# Antibody recognition of HypA

The target was the hydrogenase maturation factor HypA from Limnothrix.

Target sequence (residues named without a prefix): MHELGITQELVRLALAQAQGAPIRRLGLAVGALSGISTEAIAFCFGPCAMGTALEGAELDITIVPGRARCHHCGRDFPLDDVVGICPHCNSLDWAIEAGQDLILKTLEIIPCA

Starting antibody Fv (heavy chain H:, light chain L:, each numbered sequentially): VH: QVQLQESGPGLVAPSQSLSITCTVSGFSLTSNQVNWVRQPPGKGLEWLGMINANGETDYNSALKSRLSISKDNSKSQVFLKMNSLHTDDTARYYCARESDSTLDYWGQGTTLTVSS VL: DIVLTQSPASLSASVGETVTITCRASGNVDKYFAWYQQKQGKSPQLLVYSASYLADGVPSRFSGSGSGTQYSLKINSLQPEDFGSYYCQHNLGDQLTFGGGTKLEIK

Predicted starting complex, target first:
């Protein structure tokens, strides 16, 4: 499962960043255009976190909307799909600026653990 | 940090012209678009027009004959001119940055009173 | 040009209530649609963009929905700071238009 491998890598990175401290909350930003299933990530998280400092941690997932910029009129606009036209001038000449990435956004440590 | 600040004359007589400057910081006018919006006292928001990153403009069709928007990228300034002022043009005038086809940052606005 | 019809124009509600504000477009605006909050004496602030995404720092009790010509802003469990005016907006082609506004007051 593609999302299982992604989840394993996120857990590894979060544990490395926490340097052994127990983690209360992990914040993840998932691009709407990334092709990544947020449901599958959430499903995989519990099993991947078991037996680690992330066990029992809350996973907060935020979806980052797609944004494009038109090269013809210079305007940015929201984008749901990697195929489309500029809503302002109808040009096909645009590029994606946001919504393709997966980012470990926040990590909240449990104090006094 | 993104900021916009409007400055204008405050009080103008009817039939004269308005000139308002929007000074921006925290973003570049060469990659961002700026809109002008006004609000008469106790009334709703009215879009006036915009200038895009390329310097092209669009205007509210009802006001287009009286409006001109321009900018100076090196000074980080956007300019609104409106001719043939009426008392109905009394309003608070805002500039706002456009992102994702919406207005995400607004100035505090500057009040224009058109009175004889 | 696309006209936005916002309703109600005025709404009284108590803290803790849930309210819905609607906006109807005269033509399809295809999620190029936003909601703004304006508190008395302040500049407007973006609440919702692309019809349903919350702007940074906006509480999760706000939600936007809709598509095509019908859009709604829902505020769950009203707080004292939520009273003020609300505006819908579209931006498509060379036009940007605001709705007439909704004044939300304490009952």
């Amino acid at each position: 499962m593609h999302e299982l491998g992604i989840t394993q890598e996120l857990v590894r990175l979060a544990l490395a960043q926490a340097q052994g401290a127990p983690i209360r909350r992990l914040g993840l930003a998932v691009g709407a255009l990334s092709g990544i299933s947020t449901e599958a990530i959430a499903f995989c998280f519990g099993p991947c976190a078991m037996g680690t400092a992330l066990e029992g941690a809350e996973l907060d997932i935020t979806i980052v909307p797609g944004r494009a910029r038109c090269h013809h009129c210079g305007r940015d606009f929201p984008l749901d799909d990697v195929v489309g036209i500029c809503p302002h001038c109808n040009s096909l000449d645009w590029a994606i600026e946001a919504g393709q990435d997966l980012i470990l956004k926040t990590l909240e440590i449990i104090p006094c653990a | 940090q993104v900021q916009l600040q409007e400055s204008g004359p405050g009080l103008v007589a009817p039939s004269q012209s308005l000139s308002i400057t929007c000074t921006v910081s925290g973003f570049s006018l060469t990659s961002n678009q700026v809109n002008w919006v006004r609000q008469p006292p106790g009334k709703g928001l009215e879009w006036l027009g915009m200038i895009n990153a390329n310097g092209e403009t669009d205007y509210n069709s009802a006001l287009k004959s009286r409006l001109s928007i321009s900018k100076d990228n090196s000074k980080s300034q956007v300019f609104l001119k409106m001719n043939s002022l009426h008392t109905d043009d009394t309003a608070r005038y805002y500039c706002a940055r456009e992102s994702d086809s919406t207005l995400d940052y607004w100035g505090q606005g500057t009040t224009l009173t058109v009175s004889s | 040009d696309i006209v936005l019809t916002q309703s109600p124009a005025s709404l009284s509600a108590s803290v803790g209530e849930t309210v819905t504000i609607t906006c109807r477009a005269s033509g399809n605006v295809d999620k190029y649609f936003a909601w703004y909050q304006q508190k008395q004496g302040k500049s407007p602030q973006l609440l919702v963009y692309s019809a349903s995404y919350l702007a940074d720092g906006v509480p999760s009790r706000f939600s936007g929905s809709g598509s095509g010509t019908q859009y709604s802003l829902k505020i769950n469990s009203l707080q004292p700071e939520d009273f003020g005016s609300y505006y819908c907006q579209h931006n498509l082609g060379d036009q940007l238009t605001f709705g007439g506004g909704t004044k939300l007051e304490i009952k």

All structures and effects on binding described here were computed, not measured.

## Round 1

H:Met50, which packed against target Arg75, and H:Glu98, which formed a salt bridge with it, were both changed to Trp. Computed binding went down sharply, so the starting design remained the parent sequence. The variant could not be placed reliably, but two bulky rings probably crowded Arg75 while depriving it of a countercharge.

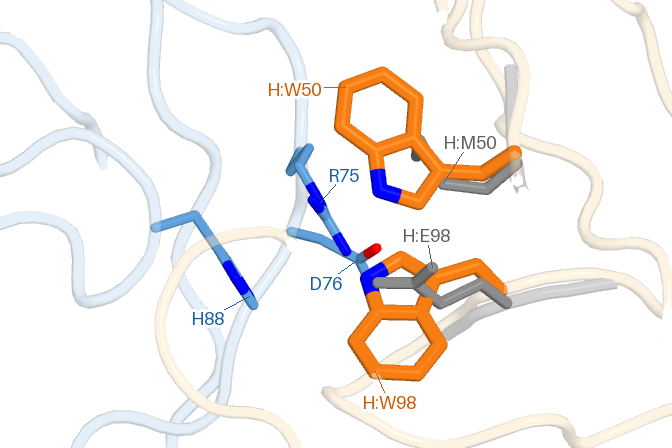
H:Met50 and H:Glu98 to Trp, overlaid on the parent pose near Arg75, Asp76 and His88, with old side chains gray, new ones orange and target residues blue. Here and below, any dashes link polar atoms that lie close in one sampled model; some don't hold up in repeat predictions, and the text doesn't count them.

## Round 2

The changes were H:Ser99 to Glu, L:Asn91 to Val and L:Leu92 to Ser. The serine had hydrogen-bonded to Asp76, the asparagine to Arg75, and the leucine had rested against Pro87. A large predicted loss followed. The new geometry was uncertain, although a carboxylate beside Asp76 would plausibly be repelled.

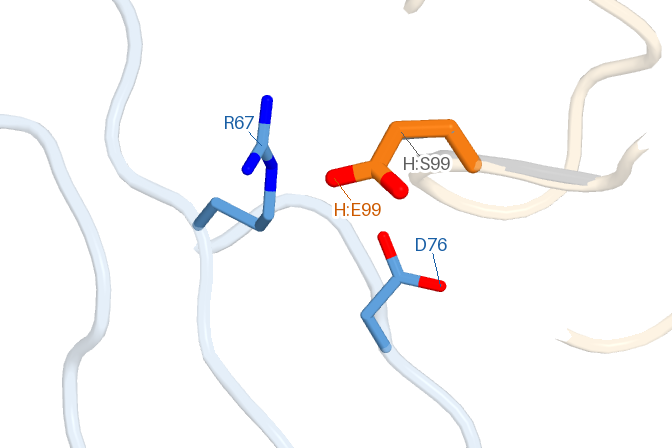
H:Ser99 to Glu, overlaid on the parent pose near Arg67 and Asp76.

## Round 3

H:Asn52 to Asp altered a hydrogen-bond partner of the Cys73 backbone, and H:Glu98 to Ile replaced a salt-bridge partner of Arg75. Predicted affinity fell steeply. No dependable structure emerged, but the missing H:Glu98 charge was a suspect shared with round 1.

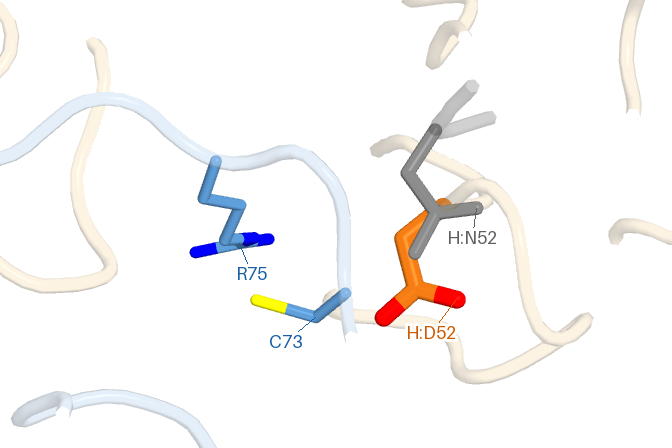
H:Asn52 to Asp, beside Cys73 and Arg75.

## Round 4

H:Asp100 to Thr was paired with L:Leu92 to Arg. The aspartate had formed a salt bridge with Arg67 but lay near the like-charged Asp76; the leucine had touched Pro87. Computed binding went up, and this variant became the parent sequence.

H:Thr100 still packed against Arg67 and bonded through its backbone to Asp76, while L:Arg92 only grazed Pro87. Relief of charge repulsion may have outweighed the lost salt bridge.

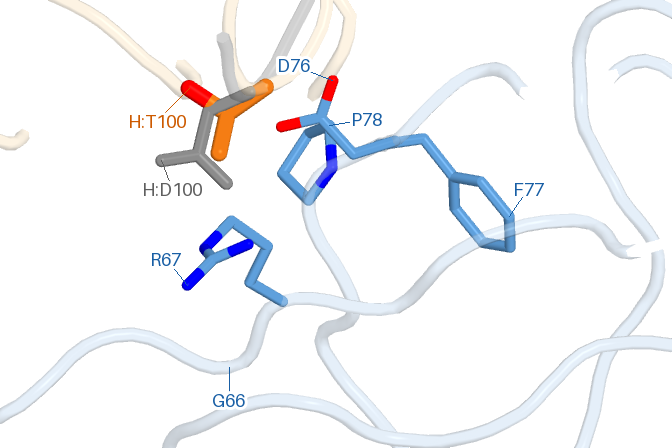
H:Asp100 to Thr, among Arg67, Asp76 and Pro78.

## Round 5

H:Gln33, which lay against Arg75 and hydrogen-bonded to Asp76, was changed to Glu, and L:Arg92, at the edge of Pro87, reverted to Leu. The pair was predicted to weaken binding. Leucine regained its Pro87 packing, and H:Glu33 formed a salt bridge with Arg69. However, the new carboxylate also sat near Asp76, probably at greater cost.

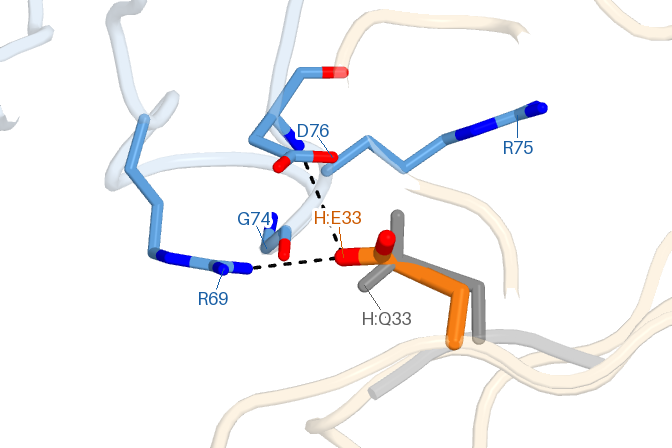
H:Gln33 to Glu, with Arg69, Arg75 and Asp76.

## Round 6

H:Ser99, a hydrogen-bond partner of Asp76, became Val, while L:Tyr32, lying against Pro78 and Pro87, became His. Predicted affinity fell. Modelling left the pose unresolved, but valine lacks serine's hydroxyl, and histidine offers prolines a smaller, more polar ring; either could have mattered.

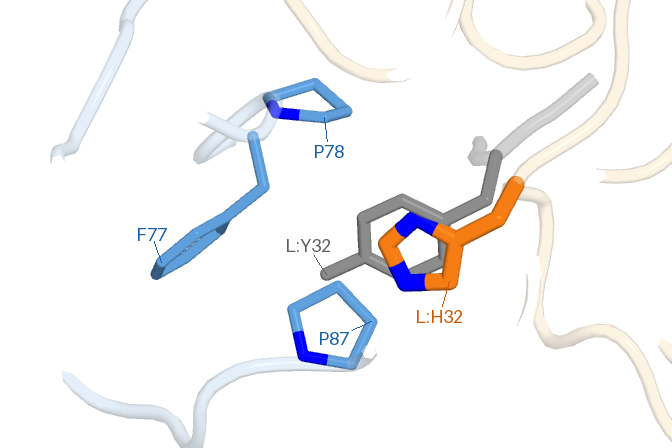
L:Tyr32 to His, near Phe77, Pro78 and Pro87.

## Round 7

This round combined L:Tyr49 to Lys, L:Tyr53 to Phe and L:Arg92 to Gly. Both tyrosines had packed against Pro65, and the arginine had brushed Pro87. The result was a predicted loss. Without a trustworthy pose, poorer nonpolar cover for Pro65 was only a possible cause.

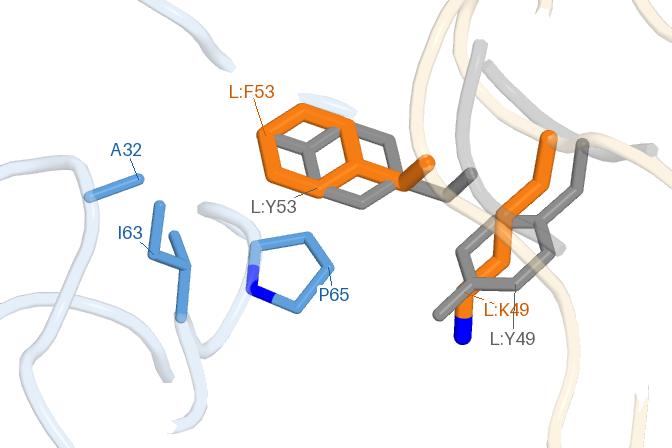
L:Tyr49 to Lys and L:Tyr53 to Phe, by Ala32, Ile63 and Pro65.

## Round 8

L:Tyr53, on Pro65, became His, and L:Gly93, whose backbone hydrogen-bonded to Pro87 and His88, became Ala. Computed binding was essentially unchanged, and neither change was kept. L:His53 left Pro65, but L:Ala93 preserved both backbone bonds. New contacts from H:Thr100 to Pro78 and L:Arg92 to Pro87 may have compensated.

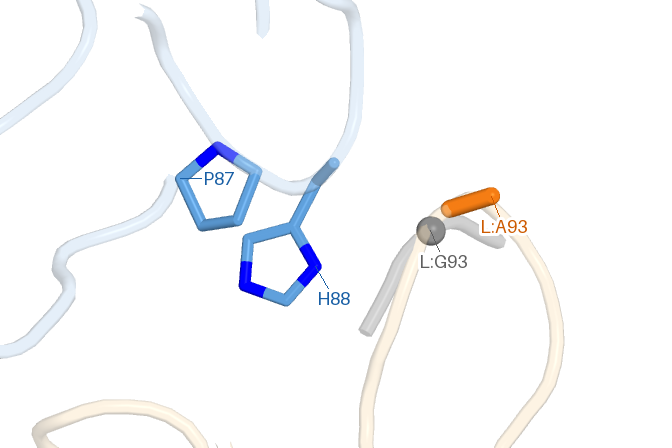
L:Gly93 to Ala, beside Pro87 and His88.

## Round 9

Phenylalanine replaced both H:Thr100, which contacted Arg67 and Asp76, and L:Tyr32, which covered Pro78 and Pro87. Computed binding went down. L:Phe32 held both prolines and H:Phe100 reached Pro65, Arg67 and Pro78, but Asp76 lost its hydrogen bonds from heavy-chain positions 99 and 100. Extra packing apparently did not repay them.

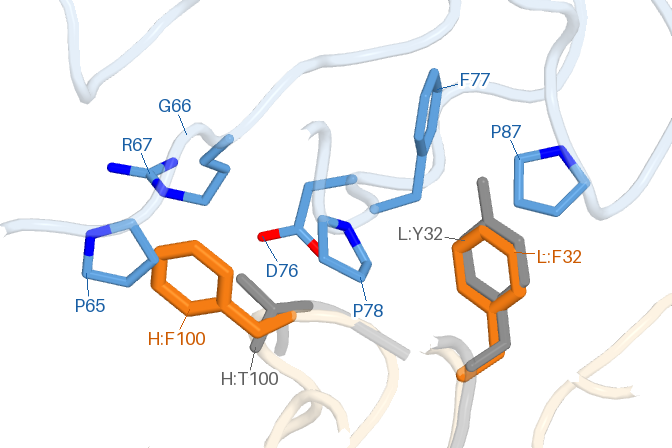
H:Thr100 and L:Tyr32 to Phe, with Arg67, Asp76, Pro78 and Pro87.

## Round 10

H:Thr100, against Arg67 and Asp76, was changed to Ser, and L:Arg92, skimming Pro87, to Leu. Predicted affinity held about level, so the parent sequence stayed.

Serine kept the backbone bond to Asp76 and touched Pro78, while leucine packed against Pro87. This variant differed from the start only by H:Asp100 to Ser, suggesting that removing the aspartate explained round 4.

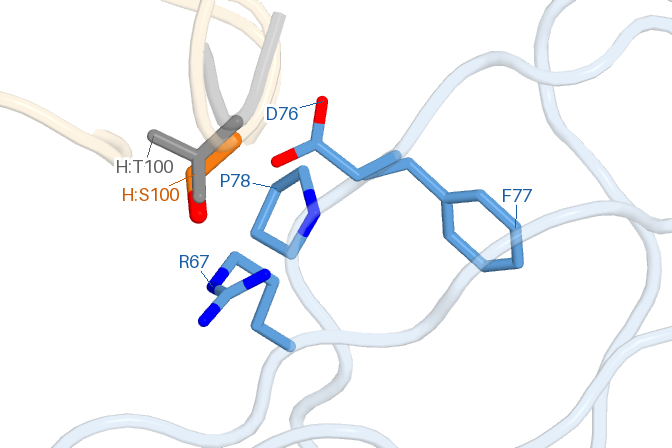
H:Thr100 to Ser, near Arg67, Asp76 and Pro78.

## Round 11

L:Tyr49, a framework residue on Pro65, became Leu, and L:Asp56, a CDR-L2 residue with no stable target contact, became Trp. Predicted affinity rose sharply, and both changes entered the parent sequence.

L:Trp56 lay across the strand residues Gly27, Leu28, Ala29, Thr62 and Lys105. L:Leu49 retained Pro65 and L:Tyr53 added Ala32 and Ile63, although H:Ser99 lost its Asp76 bond. Small residues such as glycine and alanine leave room for a flat indole, so burial of this patch was the likeliest explanation, though neither change was tested alone.

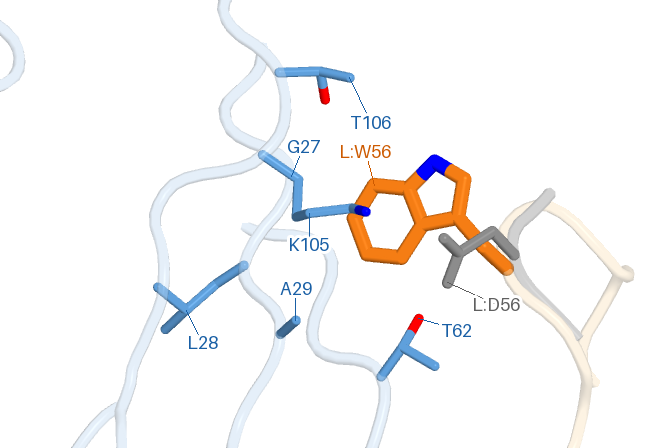
L:Asp56 to Trp near Gly27, Leu28, Ala29, Thr62 and Lys105, with the earlier binder overlaid on the new pose.

## Round 12

H:Thr100 to Val came with L:Leu54 to Phe. The threonine had contacted Arg67, Asp76 and Pro78; the leucine had scarcely reached Thr62 and Ile63. Together they brought a predicted loss. Valine kept those contacts and added Phe77, while L:Phe54 stayed peripheral, so the contacts did not explain the result.

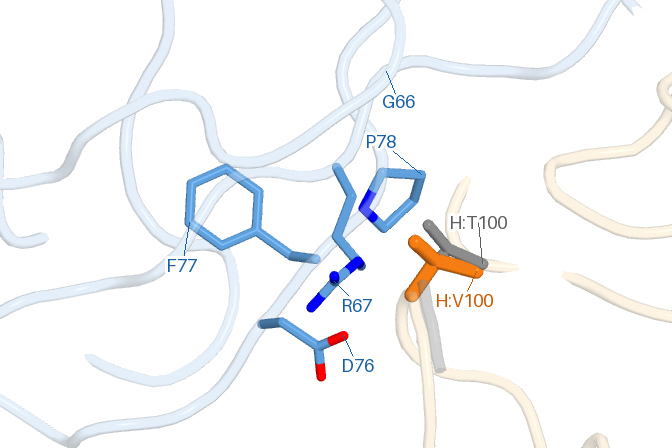
H:Thr100 to Val, among Arg67, Asp76, Phe77 and Pro78.

## Round 13

The changes were H:Ser31 to Ile, H:Asn52 to Thr and H:Asp58 to His. The old residues had made, respectively, a backbone hydrogen bond to Arg69, a hydrogen bond to the Cys73 backbone and a salt bridge with Arg75. The set was predicted to strengthen binding and was carried forward.

H:Ile31 kept the backbone bond, H:Thr52 packed against Arg75, and H:His58 hardly met it. H:Asn54 took over the Cys73 bond, while H:Ser99 and H:Ser101 gained bonds to Asp76. The rearranged network may have more than replaced the salt bridge.

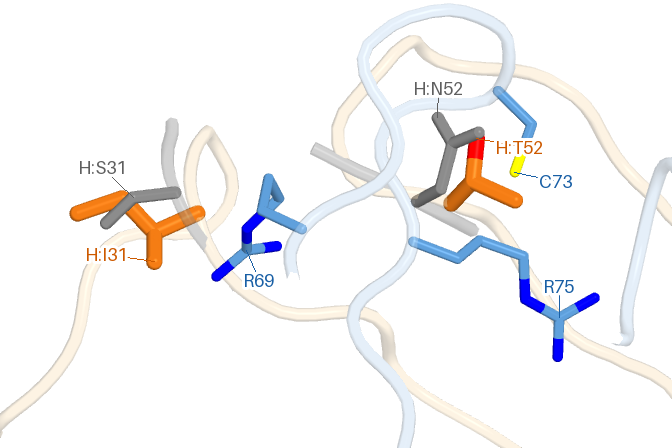
H:Ser31 to Ile and H:Asn52 to Thr, with Arg69, Cys73 and Arg75.

## Round 14

L:Tyr53, spanning Ala32, Ile63, Val64 and Pro65, became Val; L:Asn91, in faint contact with Arg75 and His88, became Arg. Computed binding went down markedly. The complex could not be modelled with confidence, but valine probably covered less surface, and arginine may have repelled Arg75.

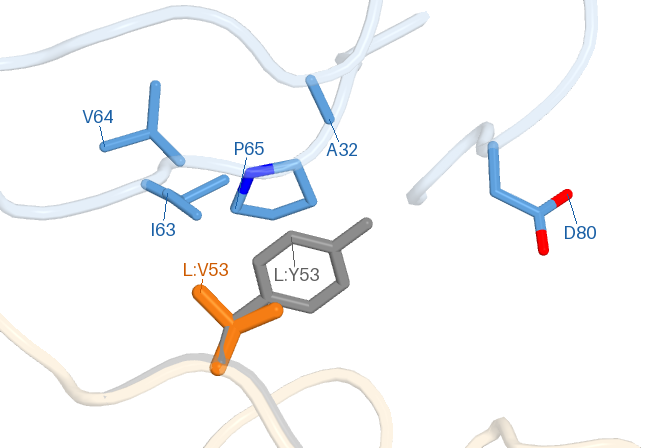
L:Tyr53 to Val, overlaid on the parent pose near Ala32, Ile63, Val64 and Pro65.

## Round 15

H:Ile31 to Ser, H:Gln33 to Tyr and L:Lys31 to Ile were made together. The isoleucine backbone had bonded to Arg69, the glutamine had engaged Arg75 and Asp76, and the lysine had paired with Asp80. The predicted loss was large.

H:Tyr33 bonded to the Gly74 and Arg75 backbones, but H:Thr52, H:Asn54 and H:Ser99 lost their contacts, perhaps displaced by its ring. L:Ile31 packed along Pro78 to Asp80 without offering a countercharge, and L:Asp30 now lay near Asp80, probably adding repulsion.

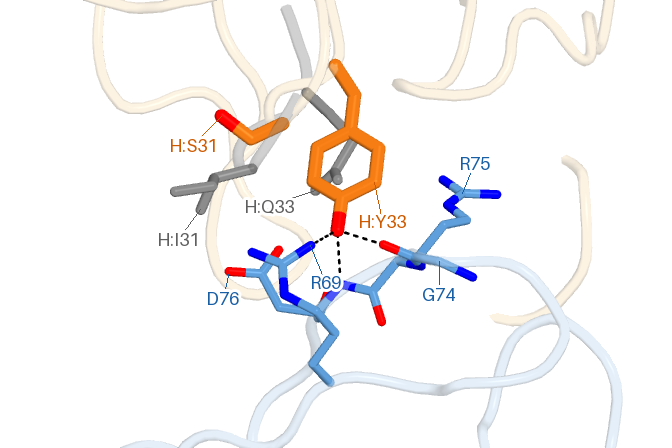
H:Gln33 to Tyr and H:Ile31 to Ser, by Arg69, Gly74, Arg75 and Asp76.

## Round 16

H:Ser101, hydrogen-bonded to His88 and the Asp76 backbone, became Tyr, and L:Tyr53, on the patch around Pro65, became Phe. Predicted affinity fell substantially. H:Tyr101 traded its bonds for packing against Arg75, Phe77 and Pro87, apparently pushing H:Gln33, H:Met50 and H:Thr52 off Arg75. L:Phe53 kept most of its contacts but lost Val64.

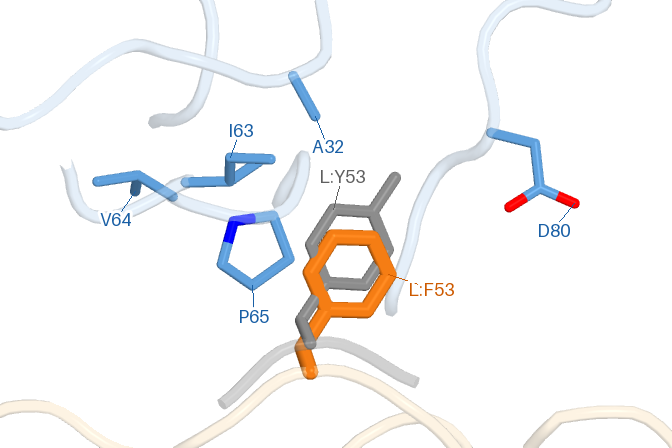
L:Tyr53 to Phe, beside Ala32, Ile63, Val64 and Pro65.

## Round 17

H:Thr100, touching Arg67, Asp76 and Pro78, became Pro, while L:Tyr32, on Pro78 and Pro87, became Phe. This was predicted to weaken binding greatly. Both positions kept their packing, but the backbone bond to Asp76 vanished, as did the H:Asn54 bond to Cys73. Proline's lack of an amide hydrogen was a likely contributor.

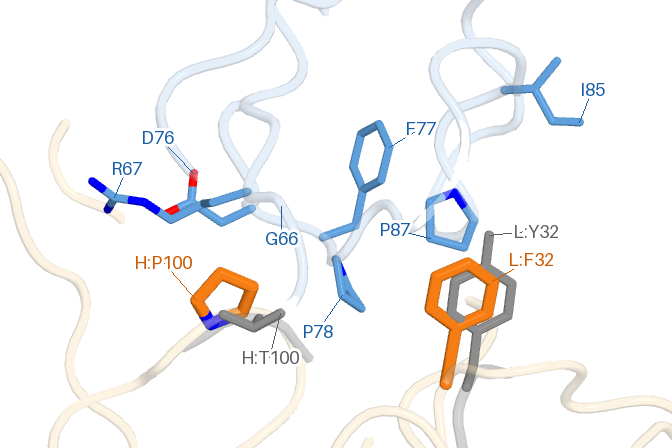
H:Thr100 to Pro and L:Tyr32 to Phe, with Arg67, Asp76, Pro78 and Pro87.

## Round 18

L:Tyr53 to His and L:Trp56 to Val replaced the rings covering the Pro65 and Gly27 patches, respectively. Computed binding went down steeply. L:Val56 made no lasting contact, L:His53 retained only Pro65, and L:Leu49 slipped off that proline. Losing so much buried surface was the probable cause.

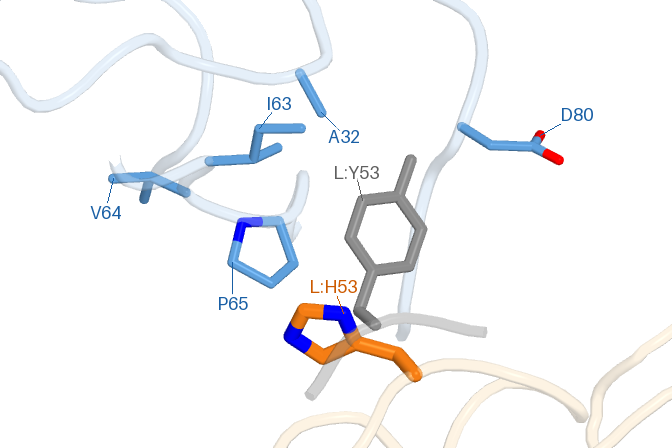
L:Tyr53 to His, near Ala32, Ile63, Val64 and Pro65.

## What the predictions favored

The best design, from round 13, showed a large predicted gain over the start. It carried H:Ile31, H:Thr52, H:His58, H:Thr100, L:Leu49, L:Trp56 and L:Arg92.

Final sequence: VH: QVQLQESGPGLVAPSQSLSITCTVSGFSLTINQVNWVRQPPGKGLEWLGMITANGETHYNSALKSRLSISKDNSKSQVFLKMNSLHTDDTARYYCARESTSTLDYWGQGTTLTVSS VL: DIVLTQSPASLSASVGETVTITCRASGNVDKYFAWYQQKQGKSPQLLVLSASYLAWGVPSRFSGSGSGTQYSLKINSLQPEDFGSYYCQHNRGDQLTFGGGTKLEIK

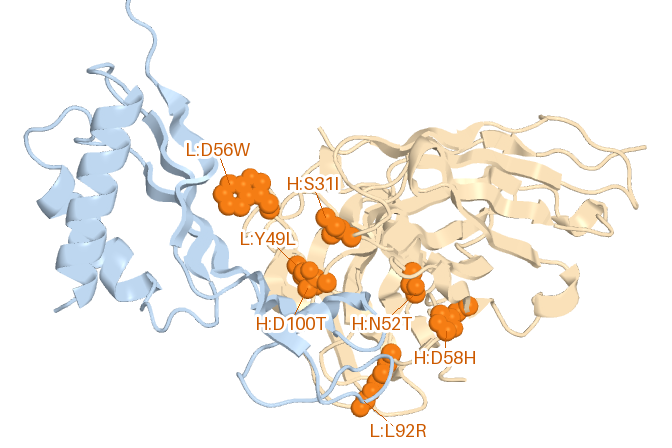
The final complex, with the target pale blue, the binder pale orange and side chains that differ from the start as orange spheres.

In the heavy chain, the predictions favored a close-fitting, largely polar network. Target Arg75 was paired with H:Glu98 and flanked by H:Gln33, H:Met50 and H:Thr52. Asp76 was best served by neutral hydrogen-bond partners: H:Gln33, H:Ser99, H:Ser101 and a small hydroxyl residue with a free backbone amide, such as H:Thr100.

In the light chain, they favored broad aromatic faces: L:Trp56 on the strands around Gly27, L:Tyr53 with L:Leu49 at Pro65, and L:Tyr32 on Pro78 and Pro87. L:Lys31 supplied a countercharge for Asp80, and the L:Gly93 backbone held Pro87 and His88.

Because changes came in groups, individual preferences remained inferences. The predictions argued against acids near Asp76, bulky rings around Arg75, proline in place of H:Thr100, removal of the H:Glu98 or L:Lys31 charges, and shrinking the light chain's aromatic cover.